# A nanobody against a CENP-V/GFA domain protein

The surface this nanobody covers is a patchwork of loops, strand residues and a little helix. It belongs to a CENP-V/GFA domain-containing protein from Dikarya, and the sequence shown may be a single domain of that protein. All structures and binding effects here are computer predictions, not measurements.

Target: MAQGGCMCGNVRYTIEGDPVMQALCHCVDCRKITGSTYSTNSIYPESGFKVTQGTTKTHSKTADGGNTITSHFCPDCGSTMWREGPSFPGLKIVKTGTLDDVNALANAKPGAELYAPTRVSWVAAVEGAEQKQGMS

Starting nanobody: QVQLVESGGGLVQAGGSLRLSCAASGFTSGISYVAWYRQAPGKEREWVAAIVGGGSYTKYADSVKGRFTISRDNAKNTVYLQMNSLKPEDTAVYYCYVLQGGIYWGQGTQVTVSA

Residues are numbered sequentially along each chain, not by an antibody scheme. Every replacement is in the binder, and each mutant is built on the running best and compared with it.

## CDR2 and CDR3

Problem: With K59W in CDR2, is predicted binding tightened or loosened?

Solution: Loosened greatly, by the look of it. Binder K59 forms a salt bridge with E46 in a target helix, which the bulky, uncharged tryptophan cannot reproduce. The mutant cannot be placed reliably on the target, so its contacts are unknown.

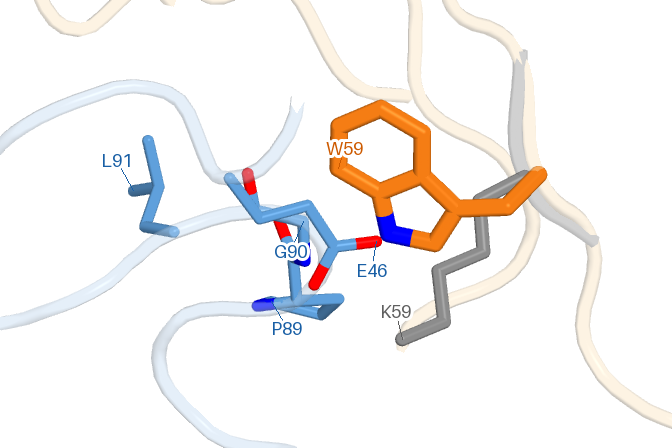
K59W laid onto the earlier design's pose near target E46, P89, G90 and L91, with the old side chain gray, the new one orange and target residues blue. Dashes in these pictures mark polar contacts in a single prediction; only those that persist from model to model count as bonds in the text.

Problem: Does G102E in CDR3 leave predicted binding unchanged?

Solution: No, it is predicted to fall. The glycine only grazes target M21 and E130. Glutamate presses against E130, bringing negative charges together, and binder I103 loses its contact with target M21. Repulsion and crowding may both contribute.

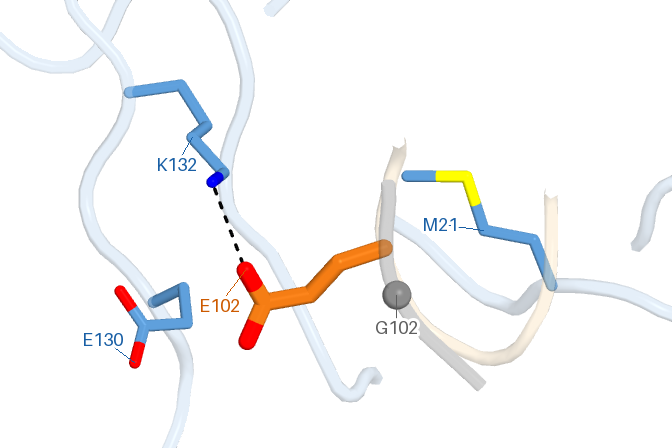
G102E beside target M21, E130 and K132.

Problem: What is the predicted effect of G53I in CDR2?

Solution: Positive. Neither glycine nor isoleucine keeps a lasting contact with the target, although binder W47 in the framework now rests against target P86. The gain may be indirect, and the contacts do not establish its cause. G53I is carried forward.

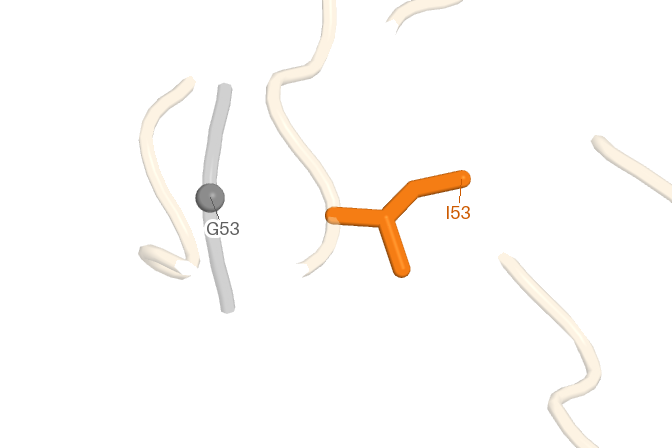
G53I, with no target residue close enough to draw.

## CDR1 and CDR3

Problem: Do S32K in CDR1 and G101R in CDR3 together give the target a stronger partner than the running best?

Solution: Yes, a stronger one is predicted. K32 lies against target V20, as the serine did. G101 merely brushes the target, whereas the long arginine hydrogen-bonds to the backbone of target G128.

Elsewhere, binder Y33 gains contact with target P89, binder Y97 bonds to the target's S87 backbone, and binder I103 meets target F88 while losing a backbone hydrogen bond to target E130. Neither replacement can be credited alone, and both are kept.

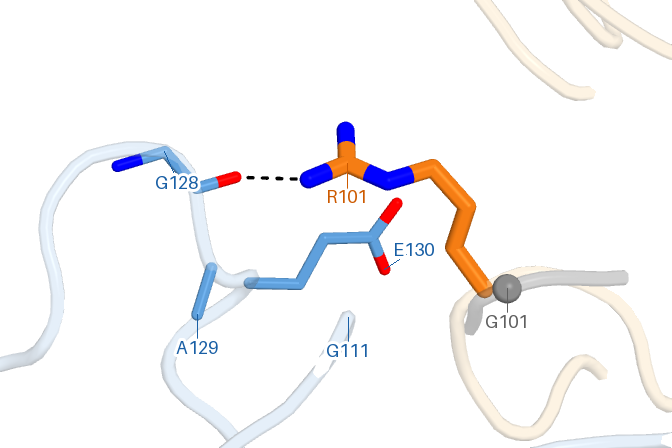
G101R beside target G111, G128, A129 and E130.

Problem: Is G102M in CDR3 worth making?

Solution: Probably not, as predicted binding falls steeply. Methionine leans on target E130, and the binder gains contacts with target P19, G111 and E130 elsewhere. However, binder Y33 loses packing against target P89, Y37 its hydrogen bond to the target's P86 backbone, and K59 its packing against target E46. Since an uncharged side chain also fares badly here, bulk seems to be a problem, perhaps by shifting the whole binder.

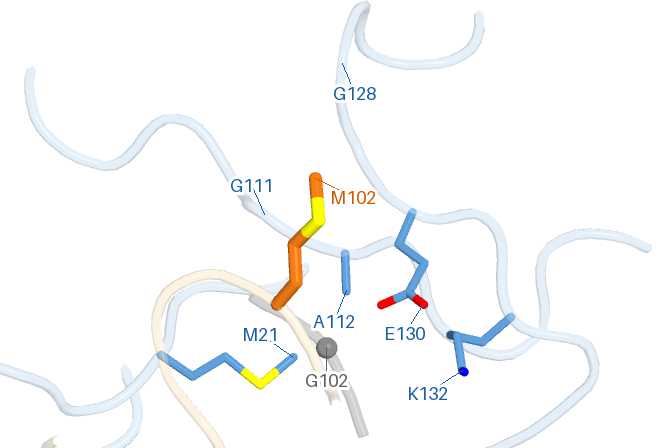
G102M among target M21, A112, E130 and K132.

Problem: With Y33N in CDR1 and Y57G in CDR2, is predicted binding tightened or loosened?

Solution: Much loosened, it appears. Binder Y33 covers target V20, P89 and L91 and hydrogen-bonds to the P89 backbone. Binder Y57 lies against target E46 and S47 and hydrogen-bonds to E46. With both rings gone, no dependable binding arrangement emerges. Lost packing is a plausible cause, but the blame cannot be divided.

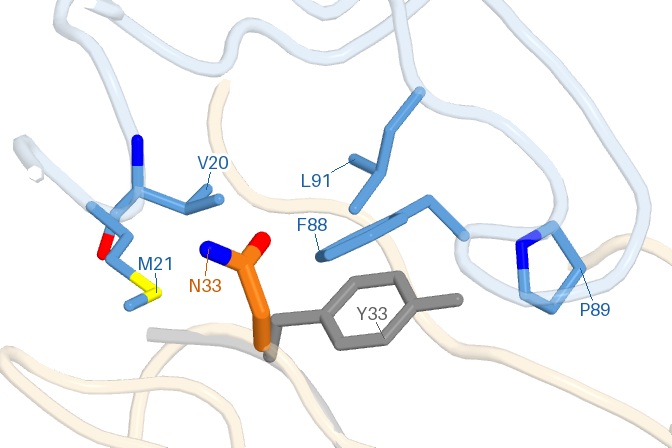
Y33N laid onto the earlier design's pose near target V20, F88, P89 and L91.

Problem: Does L99I in CDR3 leave predicted binding unchanged?

Solution: No, it is predicted to rise. In the running best, leucine contacts target F88, while isoleucine reaches V20 and M21 as well. The side chains are equal in size, so branching nearer the backbone probably suits this hydrophobic patch better. L99I joins the running best.

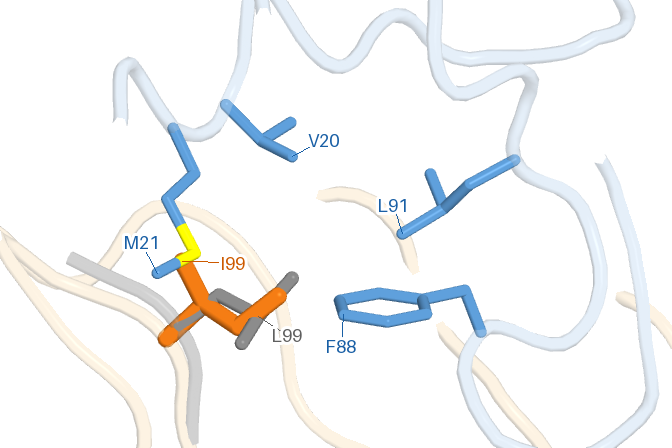
L99I beside target V20, M21, F88 and L91.

## Around target E46 and E130

Problem: What is the predicted effect of K59Q in CDR2?

Solution: Negative, and strongly so. Lysine both lies against target E46 and pairs with its charge. Glutamine instead hydrogen-bonds to E46 and the target's G90 backbone. Taken with K59W, this suggests that the positive charge matters and neutral hydrogen bonds are a poor substitute.

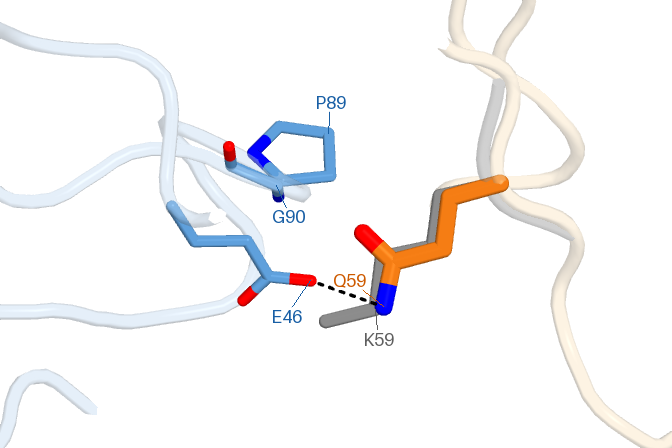
K59Q near target E46, P89 and G90.

Problem: Does G102A in CDR3 give the target a stronger partner than the running best?

Solution: No, an equivalent one is predicted. Alanine turns glycine's faint contacts with target E130 and K132 into firmer ones. Binder Y104 also meets E130, while binder I99 loses target F88. There seems to be room for a methyl group, though no advantage in it, and glycine stays.

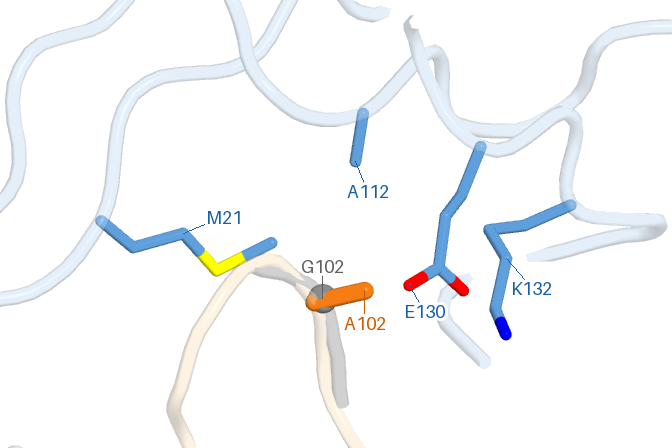
G102A among target M21, A112, E130 and K132.

Problem: Are K59R in CDR2 and I103T in CDR3 worth making together?

Solution: Probably not, since a large drop in binding is predicted. Arginine keeps the salt bridge with target E46 but not lysine's packing against it. The smaller, more polar threonine keeps target M21 and S136 and gains a backbone hydrogen bond to K132, but lets go of F88.

Binder Y37 also loses contact with target P89, and Y97 its bond to the target's S87 backbone. Either replacement could be responsible, but retaining the salt bridge evidently does not protect this mutant.

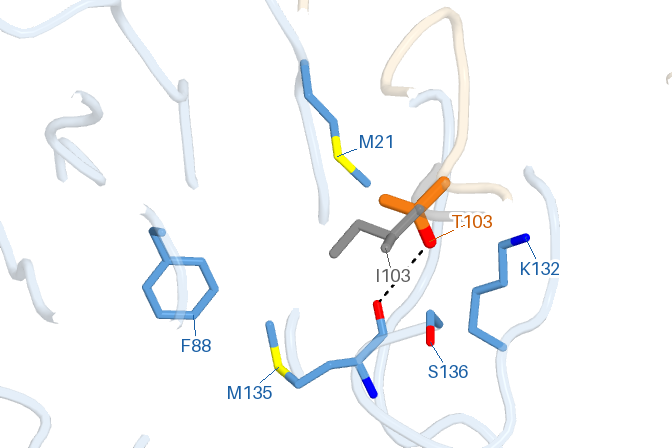
I103T near target M21, F88, K132 and S136.

## CDR1 and CDR2

Problem: With Y33F in CDR1, is predicted binding tightened or loosened?

Solution: Seemingly neither. Phenylalanine still covers target V20, P89 and L91, but lacking the hydroxyl, it gives up the hydrogen bond to the P89 backbone. The ring therefore appears to matter more than that bond. The running best keeps tyrosine.

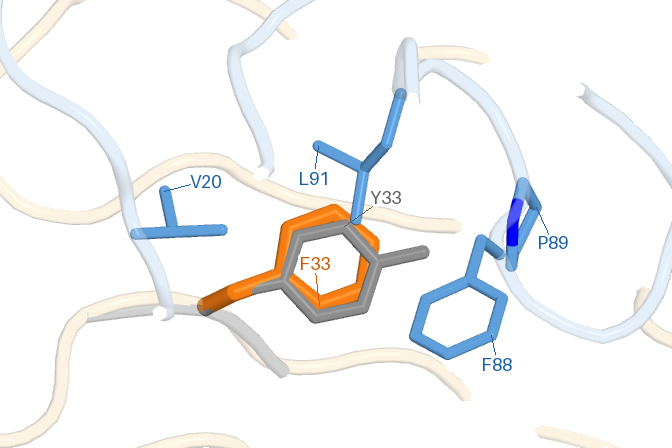
Y33F beside target V20, F88, P89 and L91.

Problem: Does V52E in CDR2 leave predicted binding unchanged?

Solution: No, it is predicted to go down. Valine sits against target P45, and glutamate retains that contact while adding a hydrogen bond to target S47. The contacts alone do not explain the loss. Partly burying a charge beside proline may cost more than the bond repays.

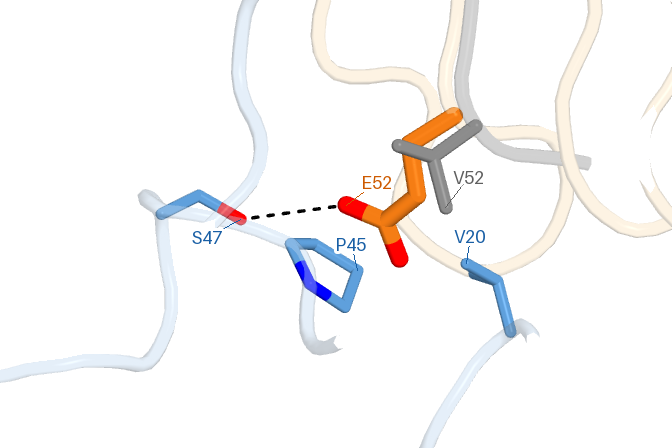
V52E near target V20, P45 and S47.

Problem: What is the predicted effect of V34A in CDR1?

Solution: Neutral. Neither valine nor alanine engages the target consistently, so shortening the side chain removes nothing obvious from the interface. Valine stays.

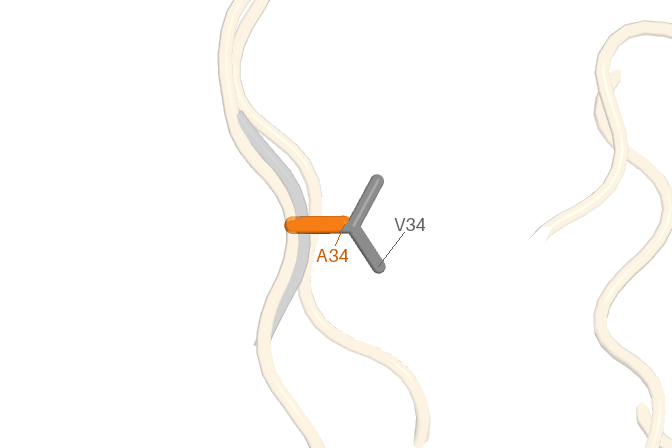
V34A, with no target residue near enough to show.

Problem: Does A50I in CDR2 give the target a stronger partner than the running best?

Solution: No, the two are predicted to be about equal. Both side chains touch target P89, and in the mutant binder I99 loses target F88. The extra hydrophobic bulk seems tolerated without net benefit, so alanine remains.

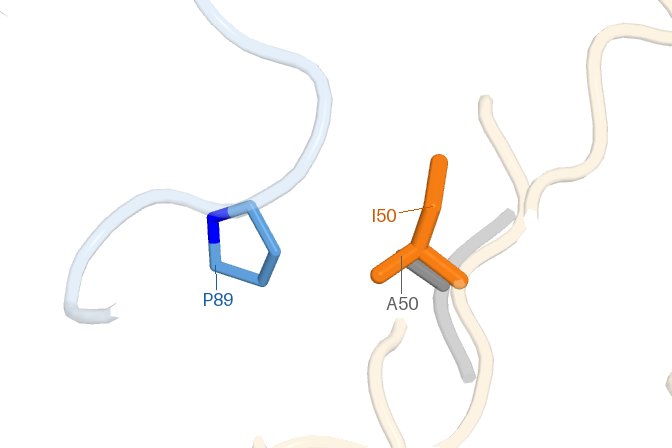
A50I beside target P89.

## The middle of CDR3

Problem: Is R101Y worth making?

Solution: Probably not, as binding is predicted to fall. Arginine hydrogen-bonds to the target's G128 backbone and lies along E130. Tyrosine loses these interactions and only skims target M21, Q22, G111, A112 and E130. Its rigid ring apparently finds no snug seat.

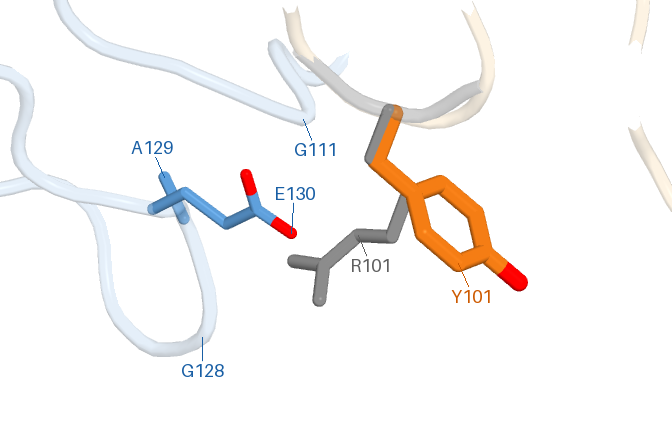
R101Y near target G111, G128, A129 and E130.

Problem: With R101N, is predicted binding tightened or loosened?

Solution: Neither, by the look of it. Asparagine also gives up target G128 and E130, but settles against G111. Arginine's charge and hydrogen bond thus seem dispensable, and tyrosine's loss more likely reflects poor fit. The running best retains arginine.

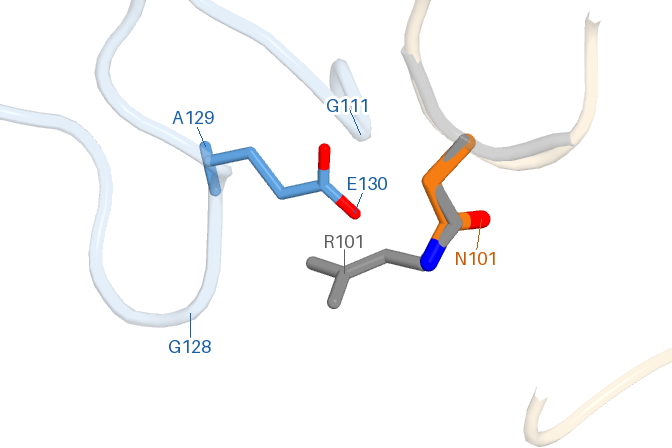
R101N near target G111, G128, A129 and E130.

Problem: Does Q100R leave predicted binding unchanged?

Solution: Yes, it is predicted to stay about the same. Glutamine grazes target V20, while arginine grazes target E130 without forming a salt bridge. A nearby opposite charge appears to be of little use without close pairing, and glutamine stays.

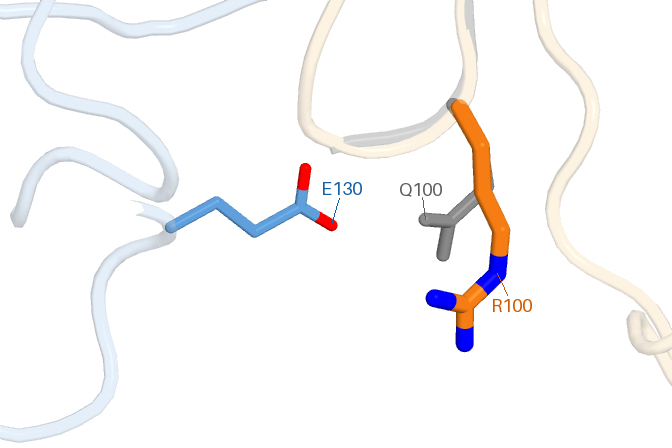
Q100R near target E130.

## The whole interface

The best design overall carries S32K, G53I, L99I and G101R. It is predicted to bind far better than the starting nanobody, and its interface is modelled with confidence.

Final nanobody: QVQLVESGGGLVQAGGSLRLSCAASGFTSGIKYVAWYRQAPGKEREWVAAIVIGGSYTKYADSVKGRFTISRDNAKNTVYLQMNSLKPEDTAVYYCYVIQRGIYWGQGTQVTVSA

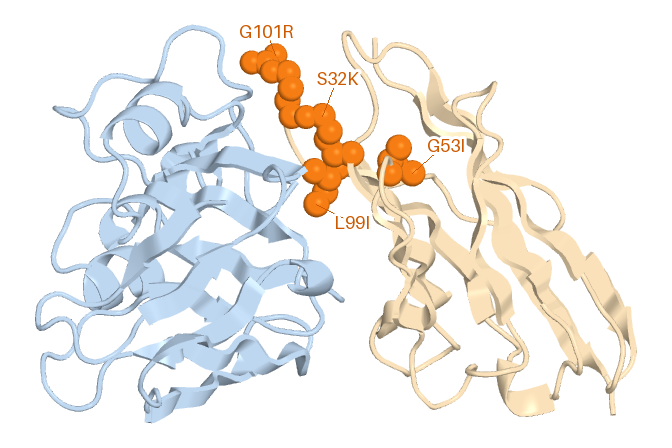
The final complex, with the target pale blue, the binder pale orange and side chains that differ from the start as orange spheres.

The predictions favor a binder that covers the target's hydrophobic V20, M21, F88, P89 and L91. Tyrosine or phenylalanine serves at binder position 33, and isoleucine is preferred to leucine at 99. Binder I103, Y37, W47 and Y97 add contacts along the target's P86 to P89 loop, though none is tested alone.

Around target P45, E46 and S47, the favored arrangement is lysine at binder position 59, with Y57 alongside and nonpolar valine at 52. Near target E130, position 102 should stay as small as glycine or alanine, while 101 accepts arginine or asparagine. Isoleucine is favored at 53 despite making no lasting target contact.

The predictions argue against uncharged replacements at 59, long side chains at 102, glutamate at 52 and tyrosine at 101. They also disfavor removing the rings at 33 and 57 together, or combining K59R with I103T.